A protein surface on which leucine, methionine, valine and phenylalanine lie beside histidine and glutamate poses a double problem: a binder must cover the nonpolar side chains without leaving polar groups stranded, away from both water and a partner. The site considered here was such a surface, formed by helices and adjoining loops of a response regulator receiver domain-containing protein from Oxalobacteraceae. All structures and all effects on binding described below came from computational prediction, and none from laboratory measurement.

The target sequence was: MNIPRLVPEEGAALPSRRVLLIDDNDDARDLMGMVLELHGHQVAMAHNGLAGLDRARDFMPEVVFLDLGMPVMDGYETAVGLRGIPGLERVWIVALSGWNDQATLARTRLAGFDYHLTKPANFEIIDNFLYGDWTRLRQ

The starting binder was a nanobody of 117 residues: EVQLVESGGGLVQPGGSLRLSCAASGGTSSTDIMGWFRQAPGKEREFVAAILISIGRTAYADSVKGRFTISADNSKNTAYLQMNSLKPEDTAVYYCAKVLPDFTIDWGQGTLVTVSS

Backbone model:
Amino acid sequence: MNIPRLVPEEGAALPSRRVLLIDDNDDARDLMGMVLELHGHQVAMAHNGLAGLDRARDFMPEVVFLDLGMPVMDGYETAVGLRGIPGLERVWIVALSGWNDQATLARTRLAGFDYHLTKPANFEIIDNFLYGDWTRLRQ
Amino acid sequence: EVQLVESGGGLVQPGGSLRLSCAASGGTSSTDIMGWFRQAPGKEREFVAAILISIGRTAYADSVKGRFTISADNSKNTAYLQMNSLKPEDTAVYYCAKVLPDFTIDWGQGTLVTVSS
Repeated sequence: MNIPRLVPEEGAALPSRRVLLIDDNDDARDLMGMVLELHGHQVAMAHNGLAGLDRARDFMPEVVFLDLGMPVMDGYETAVGLRGIPGLERVWIVALSGWNDQATLARTRLAGFDYHLTKPANFEIIDNFLYGDWTRLRQ
Repeated sequence: EVQLVESGGGLVQPGGSLRLSCAASGGTSSTDIMGWFRQAPGKEREFVAAILISIGRTAYADSVKGRFTISADNSKNTAYLQMNSLKPEDTAVYYCAKVLPDFTIDWGQGTLVTVSS
């Protein structure tokens, strides 16, 4: 991922992002959340898609990291649901999966994901994404 | 590869204090995170505290907030855990941890803390 990085004005802190993590793997989700909080972001977490949709309505995330292979409501269904929440039509939805084959990439695009990261994610890639100029990525 | 050496564990009475140290050698990263996890007998390992060494931001488990303080000496690649107002439920093996960029954890060998009268 080669996103131009936001450069804060002199003396300003880098922006804090509102990040929602939706993943049924408690250990991985909690570790990623702790890392993001240590880097200054606001983090909300959910253990499945339904809980994630509920949390998103009041947290109003700027970016959602979403595991694809969750039980009950999978990541594709969850992404569609997120797009239906008023105010989140343009939220960044990033897929996290162990797969990157052509079928997975096509399906994530159709479900409204903006980006896809193969597990295990690297925090430098995530950091660069969170501090990237997202307007340039969608242009 | 990263090597983590813990010290400072021991036996202490309720209300007492201990200071754990963890020195890291090897490894690379401009944004290193070091921390402590603990595992009581028959329980899962749980997070205690972590610090982002480069800027000093910290995180704590709710169960230790206000009693434990994590700090670091960046020049020595060493993290410290000051444990005050210790309770019997703090009894556990304490593991130093370094979080790597790929979200894997390098673990220390563990040091036993026993809080008992």

Residues were numbered sequentially along each chain, without an antibody numbering scheme. In the starting model, the nanobody's CDR1, CDR2 and neighbouring framework lay against the target helix bearing Met34, Val35, Leu38 and His39, while CDR3 reached target Leu31 and the region around Phe123. Each mutant was made from the best design so far, the incumbent, and compared with it.

The first mutant carried asparagine in place of Phe103, a CDR3 residue whose ring had packed against target Leu31, Met32, Val35, Ala121, Phe123 and Ile126. The predicted consequence was greatly weakened binding. No reliable pose emerged, and the starting design was retained. A small polar amide was probably a poor substitute for a ring nestled among so many nonpolar groups.

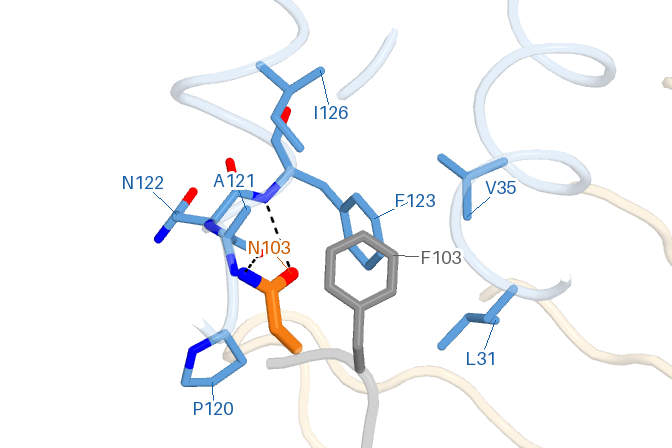
Asparagine in place of binder Phe103, near target Leu31, Val35, Phe123 and Ile126, with the old side chain in gray, the new one in orange and target residues in blue. Each close-up shows one of several predicted models, with close polar atoms joined by dashes; the description keeps to bonds found in a majority of the models.

Next came asparagine in place of Pro101, also in CDR3, whose backbone had formed a hydrogen bond with that of target Phe123. Here binding was predicted to improve, and the mutant became the incumbent. Asn101 kept the backbone bond, packed against Phe123 and added a hydrogen bond to target Glu124, although binder Phe103 lost touch with target Leu31. A more flexible, polar residue may have suited this polar margin of the site better than the rigid proline ring.

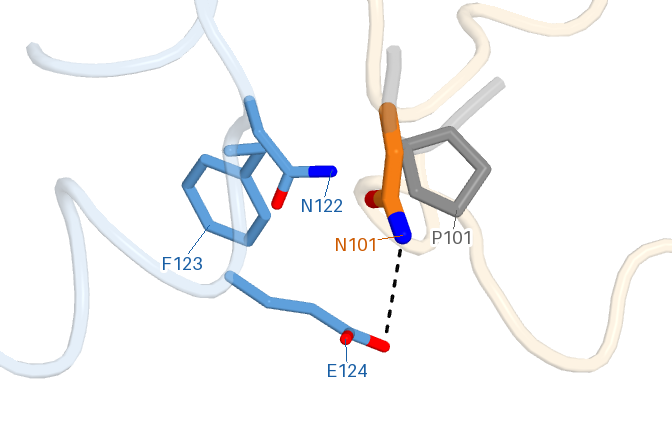
Asparagine in place of binder Pro101, beside target Asn122, Phe123 and Glu124.

In CDR2, leucine was put in place of Arg57, which had packed on target Leu38 and formed a hydrogen bond to its backbone. Following this mutation, the nanobody was expected to bind far less tightly. The model could not place it with confidence, and the incumbent stood. Leucine has no side-chain donor to offer a backbone carbonyl near the end of a helix, which may account for part of the loss.

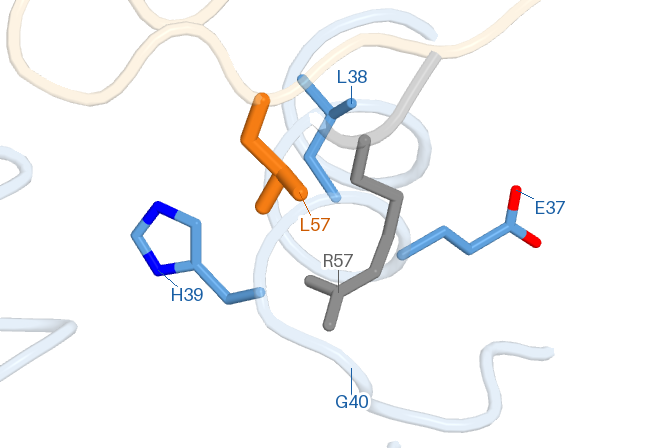
Leucine in place of binder Arg57, with target Glu37, Leu38, His39 and Gly40.

Another mutant had tryptophan in place of Thr31, a CDR1 residue that had rested on target Val35 and Phe123 while its backbone hydrogen-bonded to His39. Relative to the incumbent, this made a much poorer predicted binder, and it was set aside. Trp31 held no consistent contact with the target. The indole was presumably too large for the space that threonine had occupied.

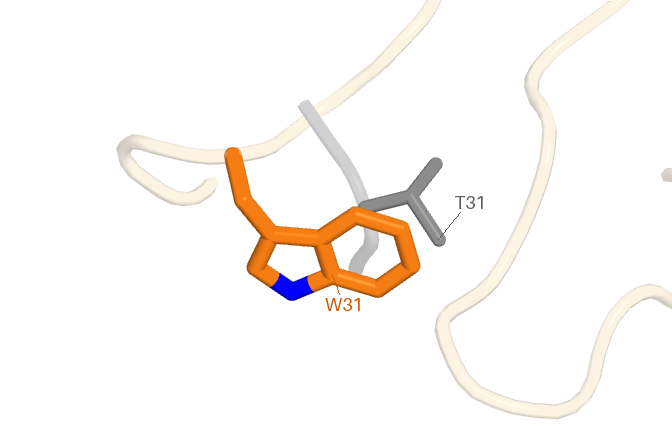
Tryptophan in place of binder Thr31, with the old binder superimposed on the new pose.

The same position was then given proline in place of Thr31, again altering the residue that met target Val35, His39 and Phe123. With this mutation, the models suggested, the nanobody might well bind more avidly, and it became the incumbent. Pro31 preserved the threonine's contacts and also packed on His39. Elsewhere, binder Ser30 came against target Phe123 and Glu124, and binder Asn101 gained a hydrogen bond to target Asn122, while binder Val99 lost contact with target Leu31. The compact ring seemed to fit the space, though the gain could have come from these small shifts around it.

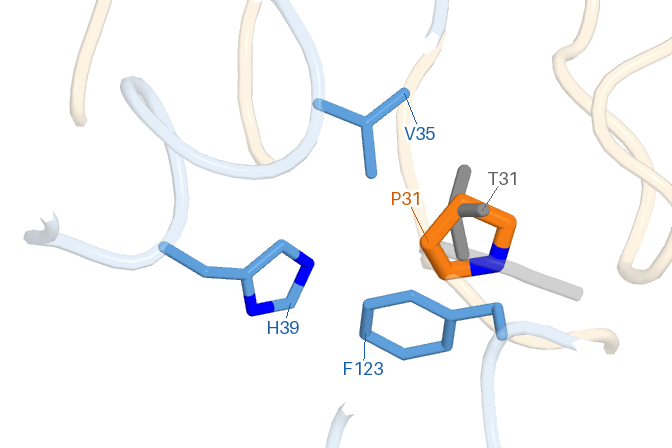
Proline in place of binder Thr31, among target Val35, His39 and Phe123.

Tryptophan was next introduced in place of Thr58, a CDR2 residue that had only grazed target Leu38. The computed consequence was a large weakening of binding, so the mutation was not kept. Trp58 made the same marginal contact, and binder Ser30 lost its packing on target Glu124. These small differences did not explain so large an effect.

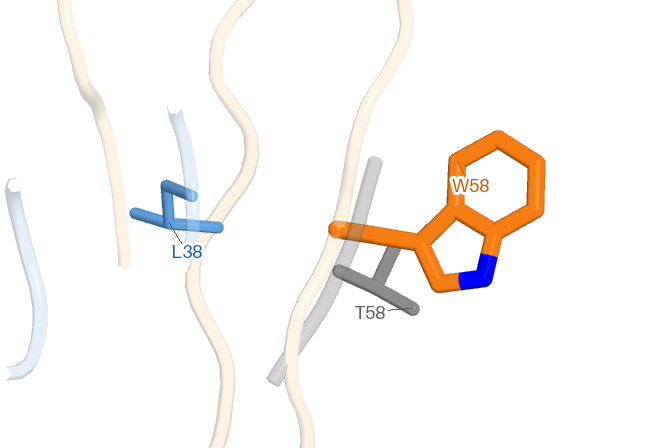
Tryptophan in place of binder Thr58, near target Leu38.

A further mutant bore valine in place of Ile33, the CDR1 residue that had packed on target Val35 and Leu38. In this case predicted binding improved, and Val33 joined Pro31 and Asn101 in the incumbent. The shorter side chain touched only Leu38, but binder Val99 regained its contact with target Leu31. Removing one carbon may have let the nanobody settle more comfortably against the helix.

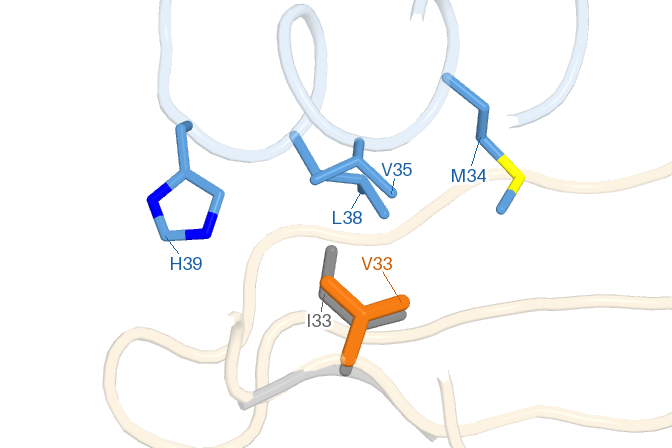
Valine in place of binder Ile33, facing target Met34, Val35, Leu38 and His39.

In CDR3, tyrosine was placed instead of Phe103, whose ring now lay against target Met32, Val35, Ala121, Phe123 and Ile126. After this mutation, the nanobody was predicted to bind much less tightly, and phenylalanine was retained. Tyr103 kept the other contacts but lost Ile126. The added hydroxyl probably found neither room nor a good partner in the nonpolar pocket. Taken with the asparagine mutant, this suggested that the position needed both a close fit and a wholly nonpolar side chain.

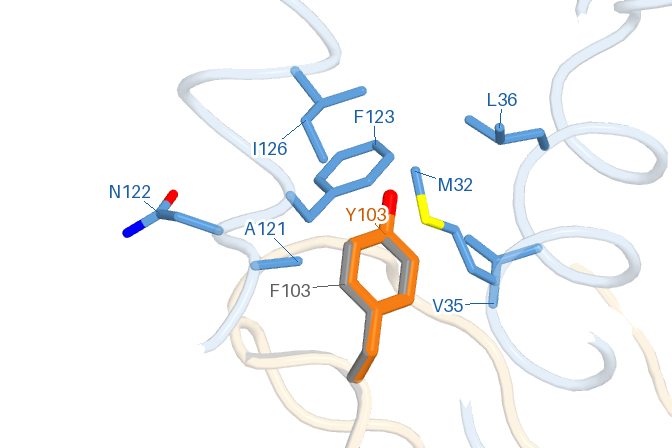
Tyrosine in place of binder Phe103, among target Met32, Val35, Ala121, Phe123 and Ile126.

Leucine in place of Arg57 was then tried on the current incumbent, in which the arginine still packed on target Leu38 and bonded to its backbone. Compared with that design, the mutant was a far poorer binder in prediction and was discarded. Once more there was no dependable pose. The gains made in CDR1 had apparently not made the arginine dispensable.

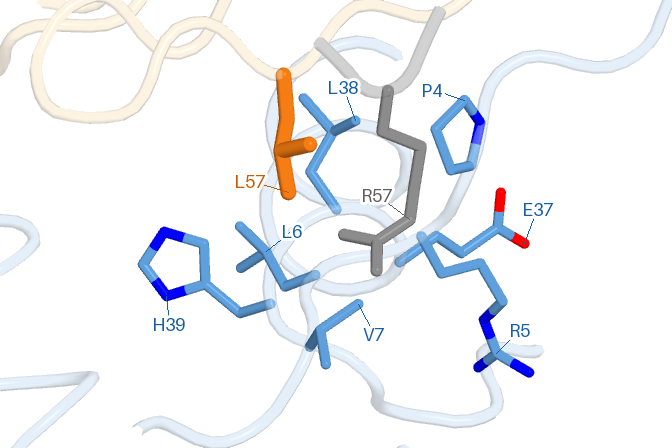
Leucine in place of binder Arg57, with target Glu37, Leu38 and His39 and the stretch from Pro4 to Val7.

The following mutant had glycine in place of Ala50, a CDR2 residue that had packed on target Met34. With glycine, the modelled nanobody seemed likely to bind less avidly, and the incumbent was unchanged. Gly50 lost Met34 and merely brushed target Leu38, and an extra hydrogen bond from binder Asn101 to the backbone of target Phe123 did not make up the difference. The alanine methyl probably filled a small space against the methionine, and glycine may also have loosened the strand.

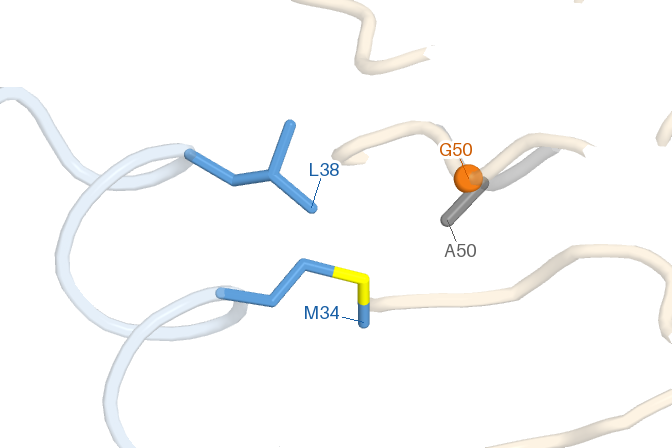
Glycine in place of binder Ala50, near target Met34 and Leu38.

An earlier mutation was then reversed, with threonine in place of Pro31, which at this stage packed on target Val35 and Phe123 and made a backbone hydrogen bond to His39. The predicted consequence was essentially preserved binding, and the incumbent kept its proline. Thr31 made the same contacts, while binder Val33 gained one with target Val35. Proline's earlier advantage thus seemed to depend on its surroundings: with valine at position 33, either compact residue served.

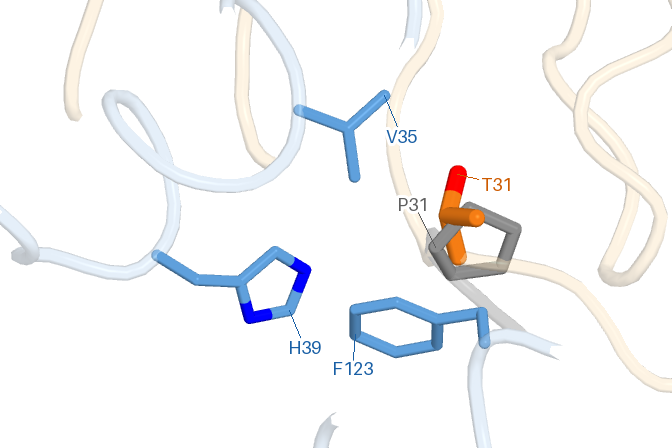
Threonine in place of binder Pro31, among target Val35, His39 and Phe123.

At the adjacent CDR1 position, valine was put in place of Ser30, which had packed on target Phe123. Here binding was computed to hold at about the same level, so serine remained. Val30 touched both Phe123 and Glu124, while binder Asn101 exchanged its packing on Glu124 for another hydrogen bond to the Phe123 backbone. This position probably lay at the rim of the interface, where a slightly larger, nonpolar side chain made little difference.

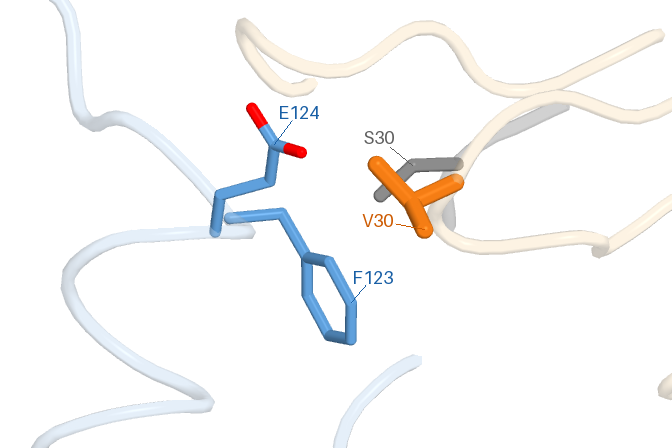
Valine in place of binder Ser30, beside target Phe123 and Glu124.

Another mutant carried aspartate in place of Arg57, the CDR2 residue that packed on target Leu38 and bonded to its backbone. Following this mutation, the nanobody was expected to bind less tightly, and arginine was kept. Asp57 still packed on Leu38 but made no hydrogen bond. Neither aspartate nor leucine could donate that bond, which plausibly explained why both fell short. The milder loss with aspartate hinted that this position also preferred a polar side chain.

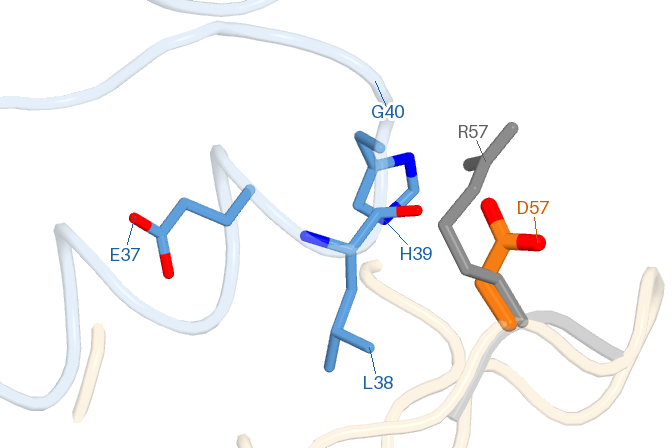
Aspartate in place of binder Arg57, with target Glu37, Leu38, His39 and Gly40.

Threonine was then substituted in place of Val99, a CDR3 residue that had packed on target Leu31 and Val35. Relative to the incumbent, the mutation gave a much poorer predicted binder and was not carried forward. No confident placement on the target was found. Since threonine and valine are nearly identical in shape, the likely cause was the cost of burying a hydroxyl where a methyl had met nonpolar side chains.

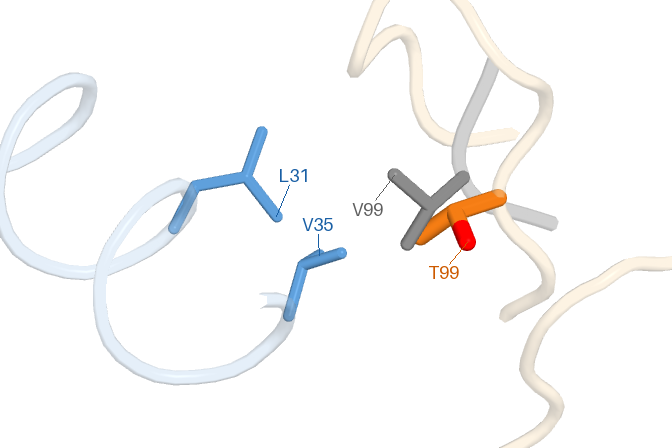
Threonine in place of binder Val99, near target Leu31 and Val35.

Further along CDR3, asparagine was tried in place of Asp102, which had packed on target Pro120. With this mutation, the nanobody appeared in the models to bind much as before, and the incumbent stood. Asn102 made only glancing contact with target Pro120 and Ala121. The negative charge therefore seemed to contribute little at this edge of the site.

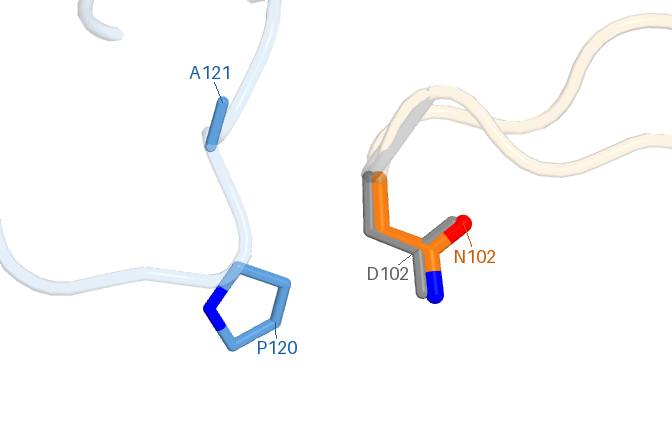
Asparagine in place of binder Asp102, beside target Pro120 and Ala121.

Serine was also examined in place of Asn101, which by then hydrogen-bonded to target Asn122 and to the backbones of Phe123 and Glu124, and packed on Glu124. The predicted consequence was roughly preserved binding, and asparagine was retained. Ser101 kept only the backbone-to-backbone bond with Phe123. The asparagine's additional contacts thus appeared dispensable, and its earlier benefit may have owed more to the removal of proline than to the amide itself.

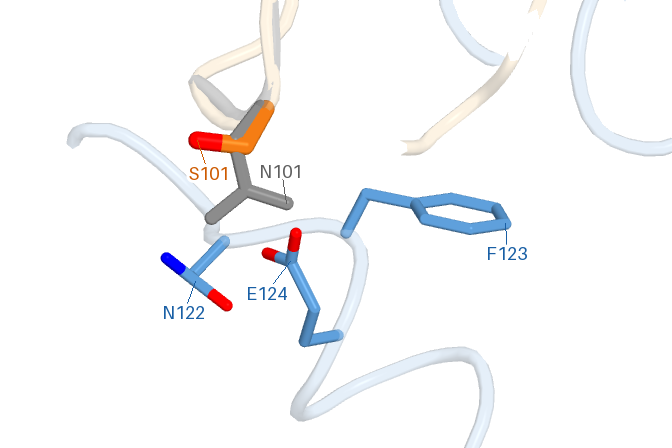
Serine in place of binder Asn101, beside target Asn122, Phe123 and Glu124.

The best design overall combined proline in place of Thr31, valine in place of Ile33 and asparagine in place of Pro101. It was predicted to bind far better than the starting nanobody, with a confidently modelled interface.

Its sequence was: EVQLVESGGGLVQPGGSLRLSCAASGGTSSPDVMGWFRQAPGKEREFVAAILISIGRTAYADSVKGRFTISADNSKNTAYLQMNSLKPEDTAVYYCAKVLNDFTIDWGQGTLVTVSS

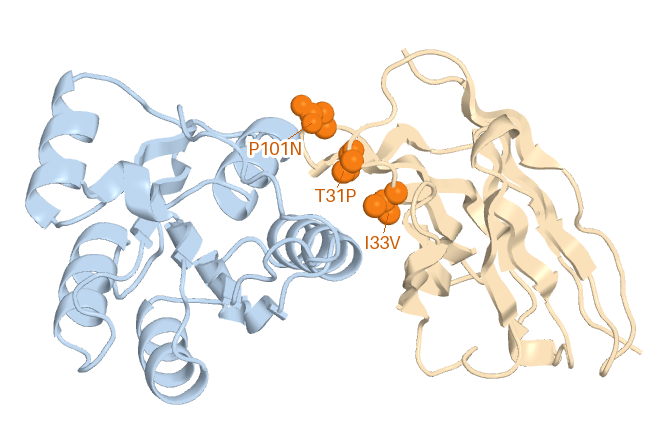
The final complex, with the target in pale blue, the binder in pale orange and the side chains that differ from the start as orange spheres.

Taken together, the predictions favored a closely fitted nonpolar core with hydrogen bonds at its borders. The core called for phenylalanine at binder position 103, in the pocket lined by target Met32, Val35, Ala121, Phe123 and Ile126, and valine at 99, against target Leu31 and Val35. Along the helix, the models preferred alanine to glycine at 50, against target Met34, and valine to isoleucine at 33, against target Leu38. Binder Phe47, Leu52 and Ile105 added nonpolar contacts but were never varied.

At the borders, the predictions favored arginine at binder position 57, bonded to the backbone of target Leu38, a compact proline or threonine at 31, by target His39, and a small polar residue at 101, its backbone paired with that of target Phe123. Binder positions 30 and 102 tolerated the modest changes tried. What the models disfavored was a polar group at 99 or 103, even a single hydroxyl, the loss of the donor at 57, and the bulk of tryptophan at 31 or 58.